# Refining a minibinder against a hydrogenase maturation protease

The starting design is a helical, 69-residue minibinder aimed at a bacterial hydrogenase maturation protease. All structures here are computed, and the effect of each change on binding is likewise calculated rather than measured.

Target: MKTLVIGLGNPILTDDGVGVYVAWAVRNALPPEADVDVIELSLGGLSLMEAMVGYERVILVDALLAPPEEAGQVVQFNAGHLPATLNSASAHDVDLPTALQVGRRLGASLPDDENIQIVAIKAHEVLTFGGSPTPPVRAAIPEATVRVLGLLGVLLDPAGGDESVPSRPTVNGGSDGLS

Starting binder: MSPSIASVLNELIDRFDDAEEAAEYFKENYPDLYQKMRNADGDFFDDFADEFMVGLFATLARLKEAARQ

Modelled complex:
């Protein structure tokens, strides 16, 4: 099933670019046989929805506007459980539920809400010109990258050498269950 | 046949408890992959690569510890 990773933001706006930096790191880390497309977008709304058409799973990486003391915190949710404040606190004009509804009403093949995962990095400096993230947001890039790679199932062997297959069919969490 | 950065991270997650030690091992033993990370799109990773690799291994160590419970 085809998976899309989208880095949202604009790298010239200081912390607003953090989703793009994570997308670059993810693309660079993936094995060449991975069936994963990675793109960057600076626009939300209908443009974001249109990019998702034909994918079964989407992982969005985005800045989430927050007070400076929260900058660098990484949070994760899906499109079926968006907090009410996310749309008003997003650094980008992302009205994702409305755009998805429009696309589905027009017959677009879009992922189910539970298969649209969001990895958000809390950030404060999203409207100031700057060519690199602030220190706390910069320090969050590795964690966000690992979370995306984990969702993609390319980092799945925490137990190491135990390859025993459970007597039941697949392991919990949707991984292939064997590592 | 060449390993990916993700596959090397999987190999190394169980070999090191110290994130800085793991990152240094990666840099010394997979210099082509390290250079690939430095050359990721945009100039950002040129100066950030050492900090980024330490952060990756520190995150993986935290996740490994959480999974053991």
């Amino acid at each position: 099933m085809k998976t899309l990773v989208i880095g949202l933001g604009n790298p010239i706006l200081t912390d607003d670019g953090v989703g793009v930096y994570v997308a670059w790191a993810v693309r660079n880390a993936l094995p060449p046989e991975a069936d994963v497309d990675v793109i960057e977008l600076s626009l939300g709304g209908l443009s974001l929805m249109e990019a998702m058409v034909g994918y079964e799973r989407v992982i969005l990486v985005d800045a989430l506007l927050a007070p400076p003391e929260e900058a660098g915190q990484v949070v994760q949710f899906n499109a079926g459980h968006l907090p009410a404040t996310l749309n008003s606190a997003s650094a980008h004009d992302v009205d994702l539920p409305t755009a998805l509804q429009v696309g589905r009403r027009l017959g677009a093949s879009l992922p189910d809400d539970e298969n649209i995962q969001i990895v958000a990095i809390k950030a404060h400096e999203v409207l100031t010109f700057g060519g690199s993230p602030t220190p706390p947001v910069r320090a969050a890039i590795p964690e966000a990258t690992v979370r995306v790679l984990g969702l993609l199932g390319v980092l799945l062997d925490p137990a190491g050498g135990d390859e025993s297959v459970p007597s039941r069919p697949t392991v919990n969490g949707g991984s292939d269950g064997l590592s | 046949m060449s390993p990916s950065i993700a596959s090397v991270l999987n190999e190394l997650i169980d070999r090191f408890d110290d994130a800085e030690e793991a990152a240094e091992y990666f840099k010394e033993n997979y210099p082509d992959l390290y250079q690939k990370m430095r050359n990721a799109d945009g100039d950002f990773f040129d100066d950030f690569a050492d900090e980024f690799m330490v952060g990756l291994f520190a995150t993986l160590a935290r996740l490994k510890e959480a999974a053991r419970q």

The binder's fourth helix lies across two target helices. Its Phe44, Phe45, Phe48 and Phe52 cover a largely nonpolar surface that includes target Tyr21, Trp24, Ala25, Ile141 and Pro142, and its Leu56, Thr59 and Leu60 extend the contact toward target Thr145 and Val146. Binder Asp41, Glu51 and Arg62 form salt bridges with target Arg27, Arg138 and Glu143, respectively.

In the binder's first helix, Ile5 rests on target Ala29, while Ala6 and Asn10 hydrogen-bond to the target backbone at Ala29 and Val154. Every substitution below is in the binder, and each trial builds on, and is compared with, the best design so far.

## Trial 1: Ile5 to Val, Gly42 to Ser, Arg62 to His

For this binder, combining Ile5 to Val, Gly42 to Ser and Arg62 to His is predicted to hinder binding. Val5 still meets target Ala29, and Ser42, in a loop, leans on target Trp24, which glycine only grazed. His62, shorter than arginine and mostly uncharged, loses the salt bridge to target Glu143. That loss is a plausible cause, though the three effects cannot be separated. The starting design stays.

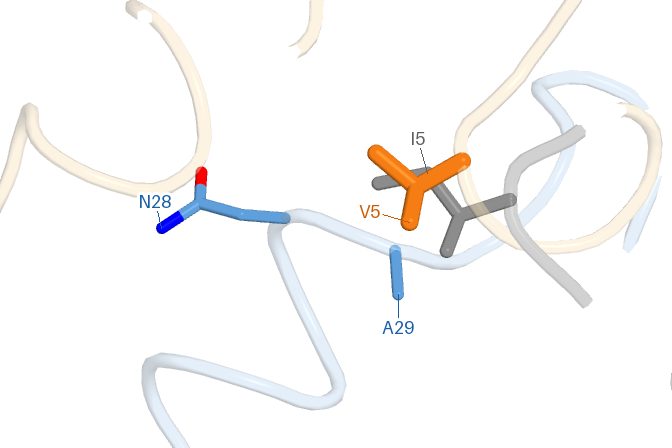
Ile5 to Val beside target Asn28 and Ala29, with the old side chain gray, the new one orange and the target's residues blue. Here and below, any dashes link polar atoms that lie close in one sampled model; the text counts only contacts that most of the models share.

## Trial 2: Ile5 to Val, Phe57 to Leu

Looking at Ile5 to Val with Phe57 to Leu, the computed verdict is unfavorable. Target Ala29 remains the partner of position 5, neither residue at 57 touches the target steadily, and binder Met37 gains contact with target Asn28 and Ala29. These contacts do not explain the decline. Valine is common to both setbacks, so its smaller size may matter, but it is never tested alone. The pair is dropped.

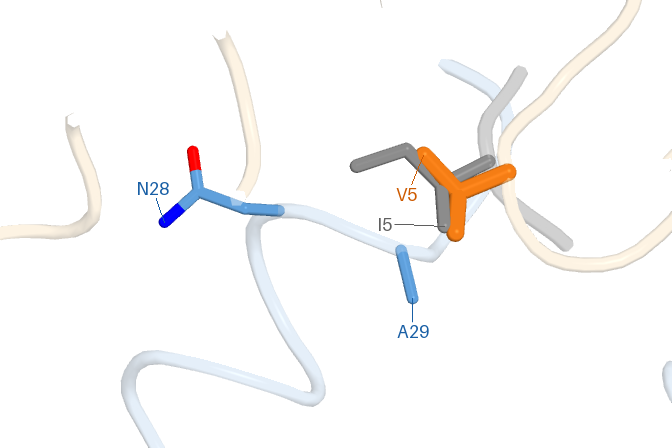
Ile5 to Val near target Asn28 and Ala29.

## Trial 3: Asn10 to Ser, Phe44 to Pro

Asn10 to Ser with Phe44 to Pro leaves the binder's modelled hold on the target far looser. Phe44 reached target Tyr21, Ser132, Pro133, Arg138 and Ile141, whereas proline's small ring meets only Tyr21 and Trp24. Ser10 loses the hydrogen bond to the backbone of target Val154 and just brushes Leu155. Both shorter side chains give up contacts, so either could be responsible, and neither is kept.

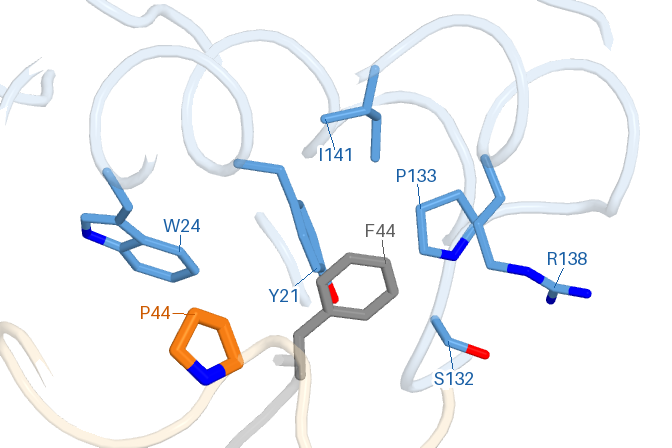
Phe44 to Pro among target Tyr21, Trp24, Ser132, Pro133, Arg138 and Ile141.

## Trial 4: Met1 to Pro, Arg15 to Glu, Met37 to Ile

Under Met1 to Pro, Arg15 to Glu and Met37 to Ile, predicted binding is better. Positions 1 and 15 lie in loops, without steady target contact before or after. Met37, in the third helix, skimmed target Ala25 and Asn28, and Ile37 makes no lasting contact. The interface offers no explanation, although an effect on the binder's own shape or charge is possible. All three carry forward in the new best design so far.

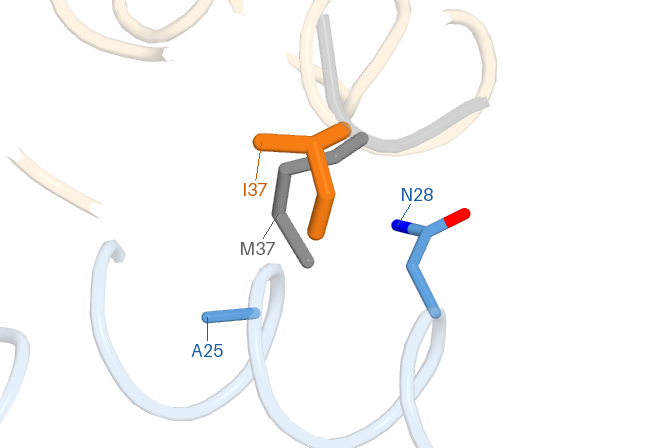
Met37 to Ile near target Ala25 and Asn28.

## Trial 5: Phe44 to Ile, Phe52 to Val

Under Phe44 to Ile and Phe52 to Val, expected affinity goes down sharply. The variant cannot be placed reliably on the target. Before the change, Phe44 spanned target Tyr21 and the Ser132–Pro133 loop, Phe52 covered target Ala25, Pro142 and Thr145, and both touched Ile141. The replacements are still hydrophobic, which suggests that the breadth of a ring matters at one or both positions. Both phenylalanines stay.

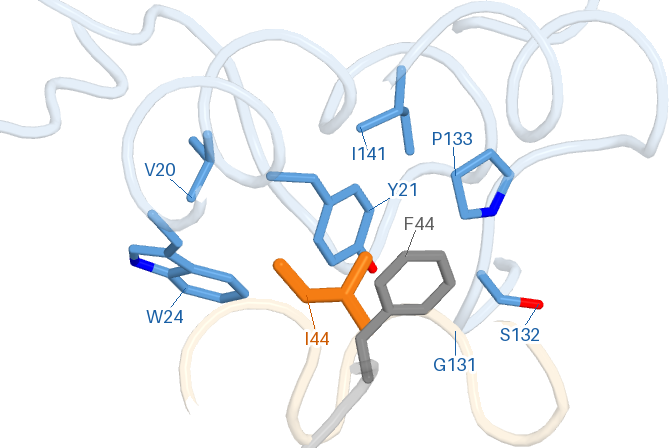
Phe44 to Ile, laid onto the earlier pose, near target Tyr21, Trp24, Pro133 and Ile141.

## Trial 6: Phe48 to Tyr, Glu51 to Gln

For this binder, Phe48 to Tyr with Glu51 to Gln is predicted to hinder binding severely. No dependable bound arrangement emerges. Phe48 sat against target Arg138, Ile141 and Pro142, where tyrosine's hydroxyl might lack room or a hydrogen-bond partner. Glutamine also removes the charge that paired Glu51 with Arg138. The trial cannot apportion the damage, and both are set aside.

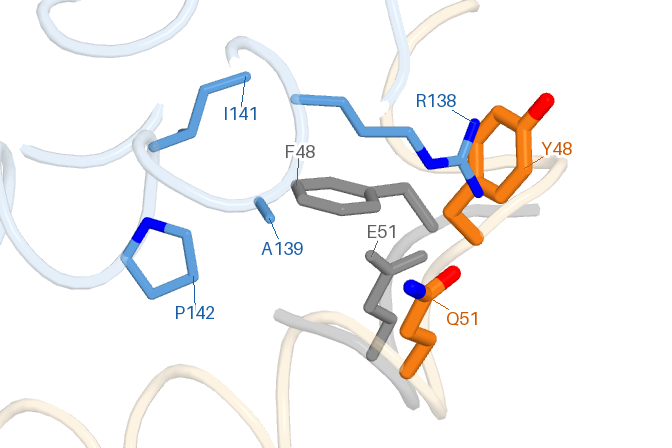
Phe48 to Tyr and Glu51 to Gln, laid onto the earlier pose, by target Arg138, Ile141 and Pro142.

## Trial 7: Phe45 to Trp, Thr59 to Ile

Looking at Phe45 to Trp with Thr59 to Ile, the predicted verdict is unfavorable. Trp45 keeps the partners Phe45 has in the best design so far, target Tyr21, Trp24 and Ala25, and Ile59 keeps target Glu143 and Val146. The added bulk finds no new partner, while binder Arg62 loses its salt bridge to Glu143. As in trial 1, losing this bridge accompanies a decline and may contribute to it. Neither substitution is retained.

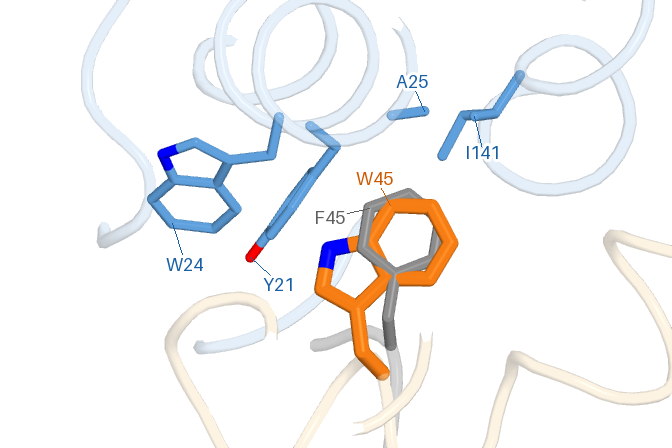
Phe45 to Trp by target Tyr21, Trp24, Ala25 and Ile141, with the old binder laid onto the new pose.

## Trial 8: Asn10 to Val, Glu51 to Ala

Asn10 to Val with Glu51 to Ala leaves the computed grip on the target much looser. In the best design so far, Asn10 hydrogen-bonds to the backbone of target Val154 and Leu156. Valine's side chain cannot do this, and it retains only packing against Leu155. Ala51 loses the bridge to target Arg138, and binder Phe45 slips off target Tyr21. Together with trial 3, this hints that the amide at position 10 is valuable. The pair is discarded.

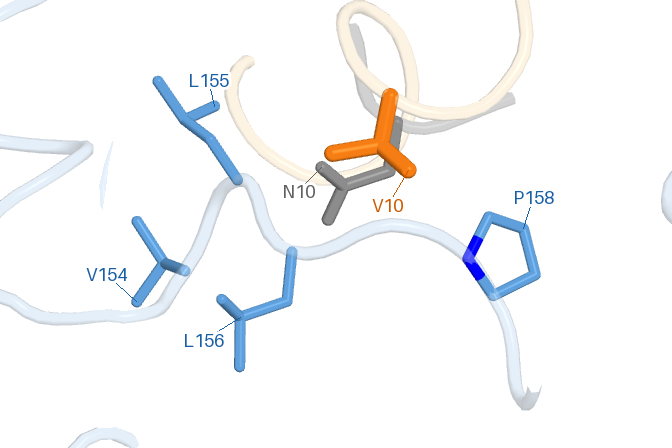
Asn10 to Val by target Val154, Leu155, Leu156 and Pro158, with the old binder laid onto the new pose.

## Trial 9: Asp46 to Phe, Glu51 to Asp

Under Asp46 to Phe and Glu51 to Asp, modelled binding is better. Position 46, in the fourth helix, has no steady target contact either way. Asp51, one carbon shorter than glutamate, gives up the salt bridge to target Arg138 and only grazes Pro142, while binder Ile37 now settles against target Ala25.

The new packing may help, but neither substitution can be credited alone. The Arg138 bridge appears dispensable here, which shifts suspicion in trials 6 and 8 toward Tyr48 and Val10. Both substitutions join the best design so far.

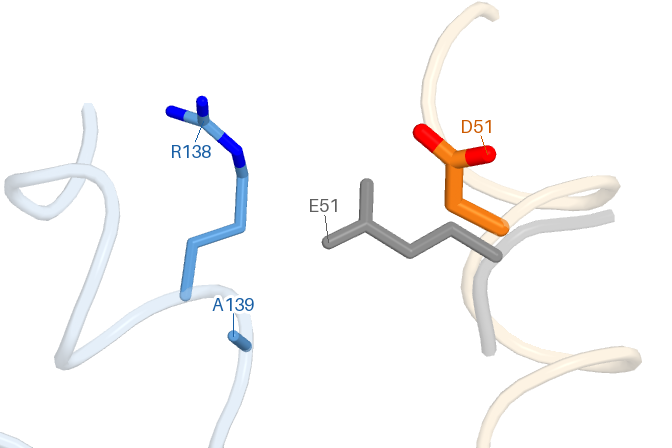
Glu51 to Asp beside target Arg138 and Ala139.

## Trial 10: Ala40 to Val, Phe44 to Glu

Under Ala40 to Val and Phe44 to Glu, predicted affinity goes down steeply. The binder shifts, and Glu44 trades all of phenylalanine's partners for target Trp24. Val40, in a loop, also meets Trp24, whereas alanine lightly touched target Asn28. Binder Phe48 gains target Tyr21, but Ile37 leaves target Ala25, and Asp41 loses both its bridge to target Arg27 and its proximity to the like-charged Glu40. As with proline and isoleucine, the missing ring at 44 is a likely factor. The variant is dropped.

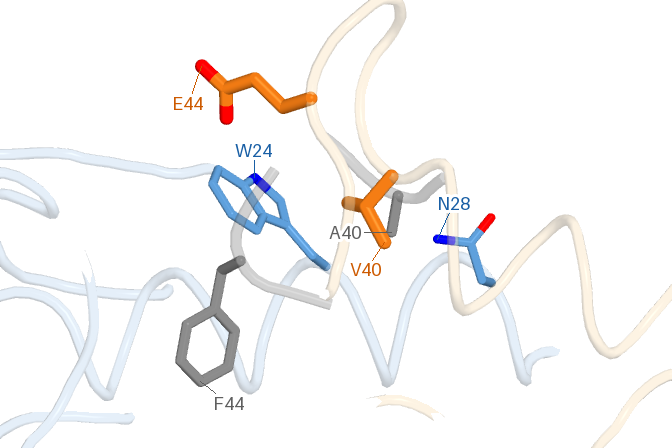
Phe44 to Glu and Ala40 to Val near target Trp24 and Asn28, with the old binder laid onto the new pose.

## Trial 11: Ser2 to Leu, Phe45 to Val, Asp51 to Ile

For this binder, Ser2 to Leu, Phe45 to Val and Asp51 to Ile together are expected to hinder binding greatly. The model finds no convincing placement. Ser2 and Asp51 had little or no target contact, so the likeliest cause is valine being too small to replace Phe45 against target Tyr21, Trp24 and Ala25. Two new β-branched residues could also weaken the fourth helix. None is kept.

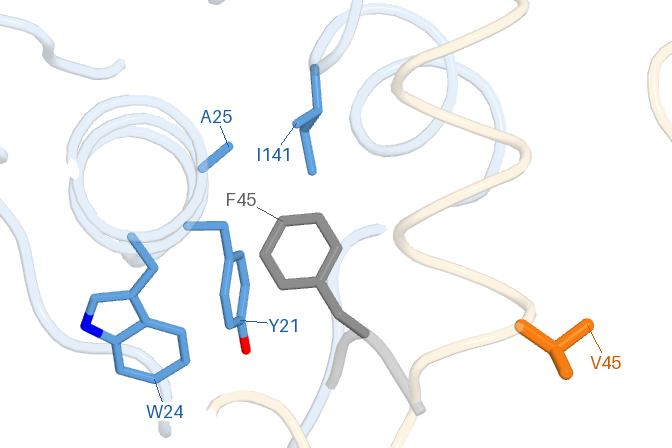
Phe45 to Val, laid onto the earlier pose, by target Tyr21, Trp24, Ala25 and Ile141.

## Trial 12: Phe52 to Glu, Leu60 to Ala

Looking at Phe52 to Glu with Leu60 to Ala, the computed verdict is strongly unfavorable. The binder's position becomes uncertain. Leu60 was by now only brushing target Val146 and Leu155, whereas Phe52 lay against target Ala25, Ile141, Pro142 and Thr145. Burying a carboxylate there would probably cost it its surrounding water with no positive partner in return. Both substitutions are left behind.

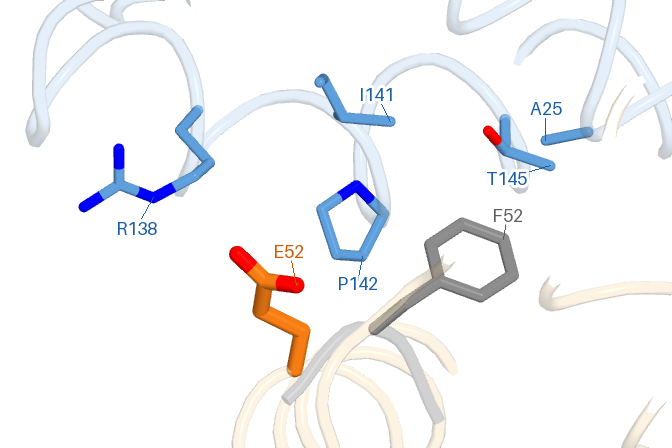
Phe52 to Glu, laid onto the earlier pose, among target Ala25, Ile141, Pro142 and Thr145.

## Trial 13: Ala49 to Thr, Phe52 to Glu

Ala49 to Thr with Phe52 to Glu leaves the predicted hold far looser. Again there is no trustworthy complex. Ala49 had no steady target contact, and Leu60 is intact this time, which strengthens the inference that the surface between target Ala25 and Pro142 needs a large nonpolar group at binder position 52. The best design so far is unchanged.

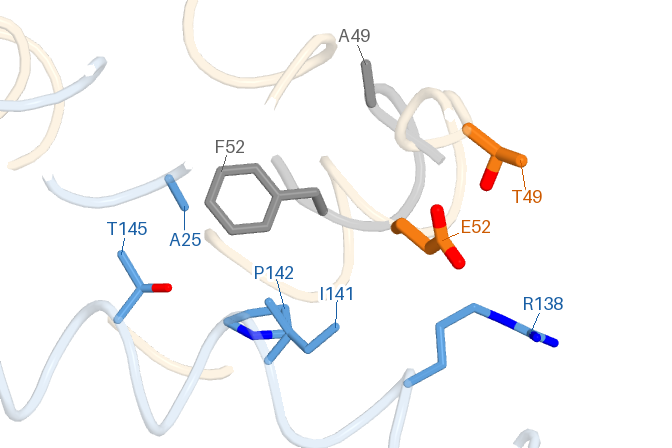
Phe52 to Glu and Ala49 to Thr, laid onto the earlier pose, near target Ala25, Ile141, Pro142 and Thr145.

## Trial 14: Pro1 to Phe, Leu56 to Arg

Under Pro1 to Phe and Leu56 to Arg, modelled binding is much worse. The variant has no well-defined place on the target. Pro1 was not part of the interface, but Leu56 rested on target Pro142 and Thr145, where a long, charged arginine probably fits poorly despite the nearby Glu143. Neither substitution carries forward.

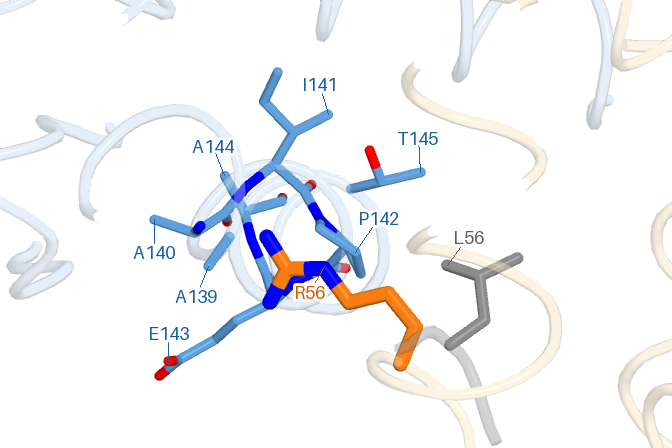
Leu56 to Arg, laid onto the earlier pose, along target Pro142, Glu143 and Thr145.

## Trial 15: Ile5 to Leu, Ala66 to Leu

Under Ile5 to Leu and Ala66 to Leu, expected affinity goes down. Leu5 still touches target Ala29, and position 66 remains without steady contact, but binder Ile37 loses target Ala25. Leucine matches isoleucine in size while branching differently, so it may subtly alter local packing, though the contacts do not establish this. The pair is not kept.

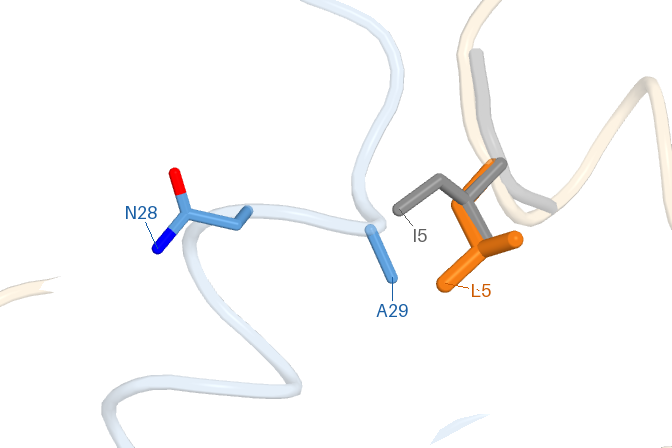
Ile5 to Leu beside target Asn28 and Ala29.

## The final design

The best design overall comes from trial 9 and carries Met1 to Pro, Arg15 to Glu, Met37 to Ile, Asp46 to Phe and Glu51 to Asp.

Final binder: PSPSIASVLNELIDEFDDAEEAAEYFKENYPDLYQKIRNADGDFFFDFADDFMVGLFATLARLKEAARQ

It is predicted to bind better than the start, with a confidently modelled interface. The four interface phenylalanines remain in place. Binder Ile13, Ile37 and Ala67 rest on target Pro158, Ala25 and Ala159, respectively, and binder Asp41 adds a hydrogen bond to target Trp24.

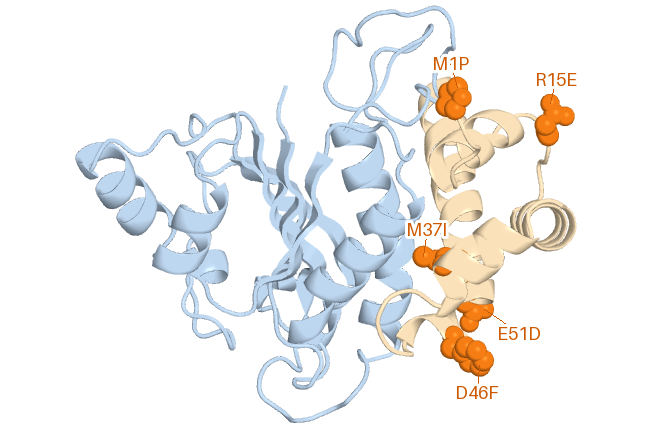
The final complex, with the target pale blue, the binder pale orange and side chains that differ from the start as orange spheres.

## What this target wants from a binder

Because substitutions always came in groups, preferences at single positions are inferences. The predictions favor phenylalanine at binder positions 44, 45, 48 and 52, covering the target surface around Tyr21, Trp24, Ala25, Ile141 and Pro142, with a nonpolar Leu56 alongside. They also favor Asn10 for hydrogen bonds to the target's Val154–Leu156 backbone and, more tentatively, Ile5 against target Ala29 and Arg62 opposite target Glu143. The bridge from binder position 51 to target Arg138 appears optional.

The predictions argue against smaller side chains at 44, 45 and 52, charges at 44, 52 and 56, tyrosine at 48 and, less strongly, tryptophan at 45. The computed gains come from variants that preserve this nonpolar core and change positions at its edge or away from the target.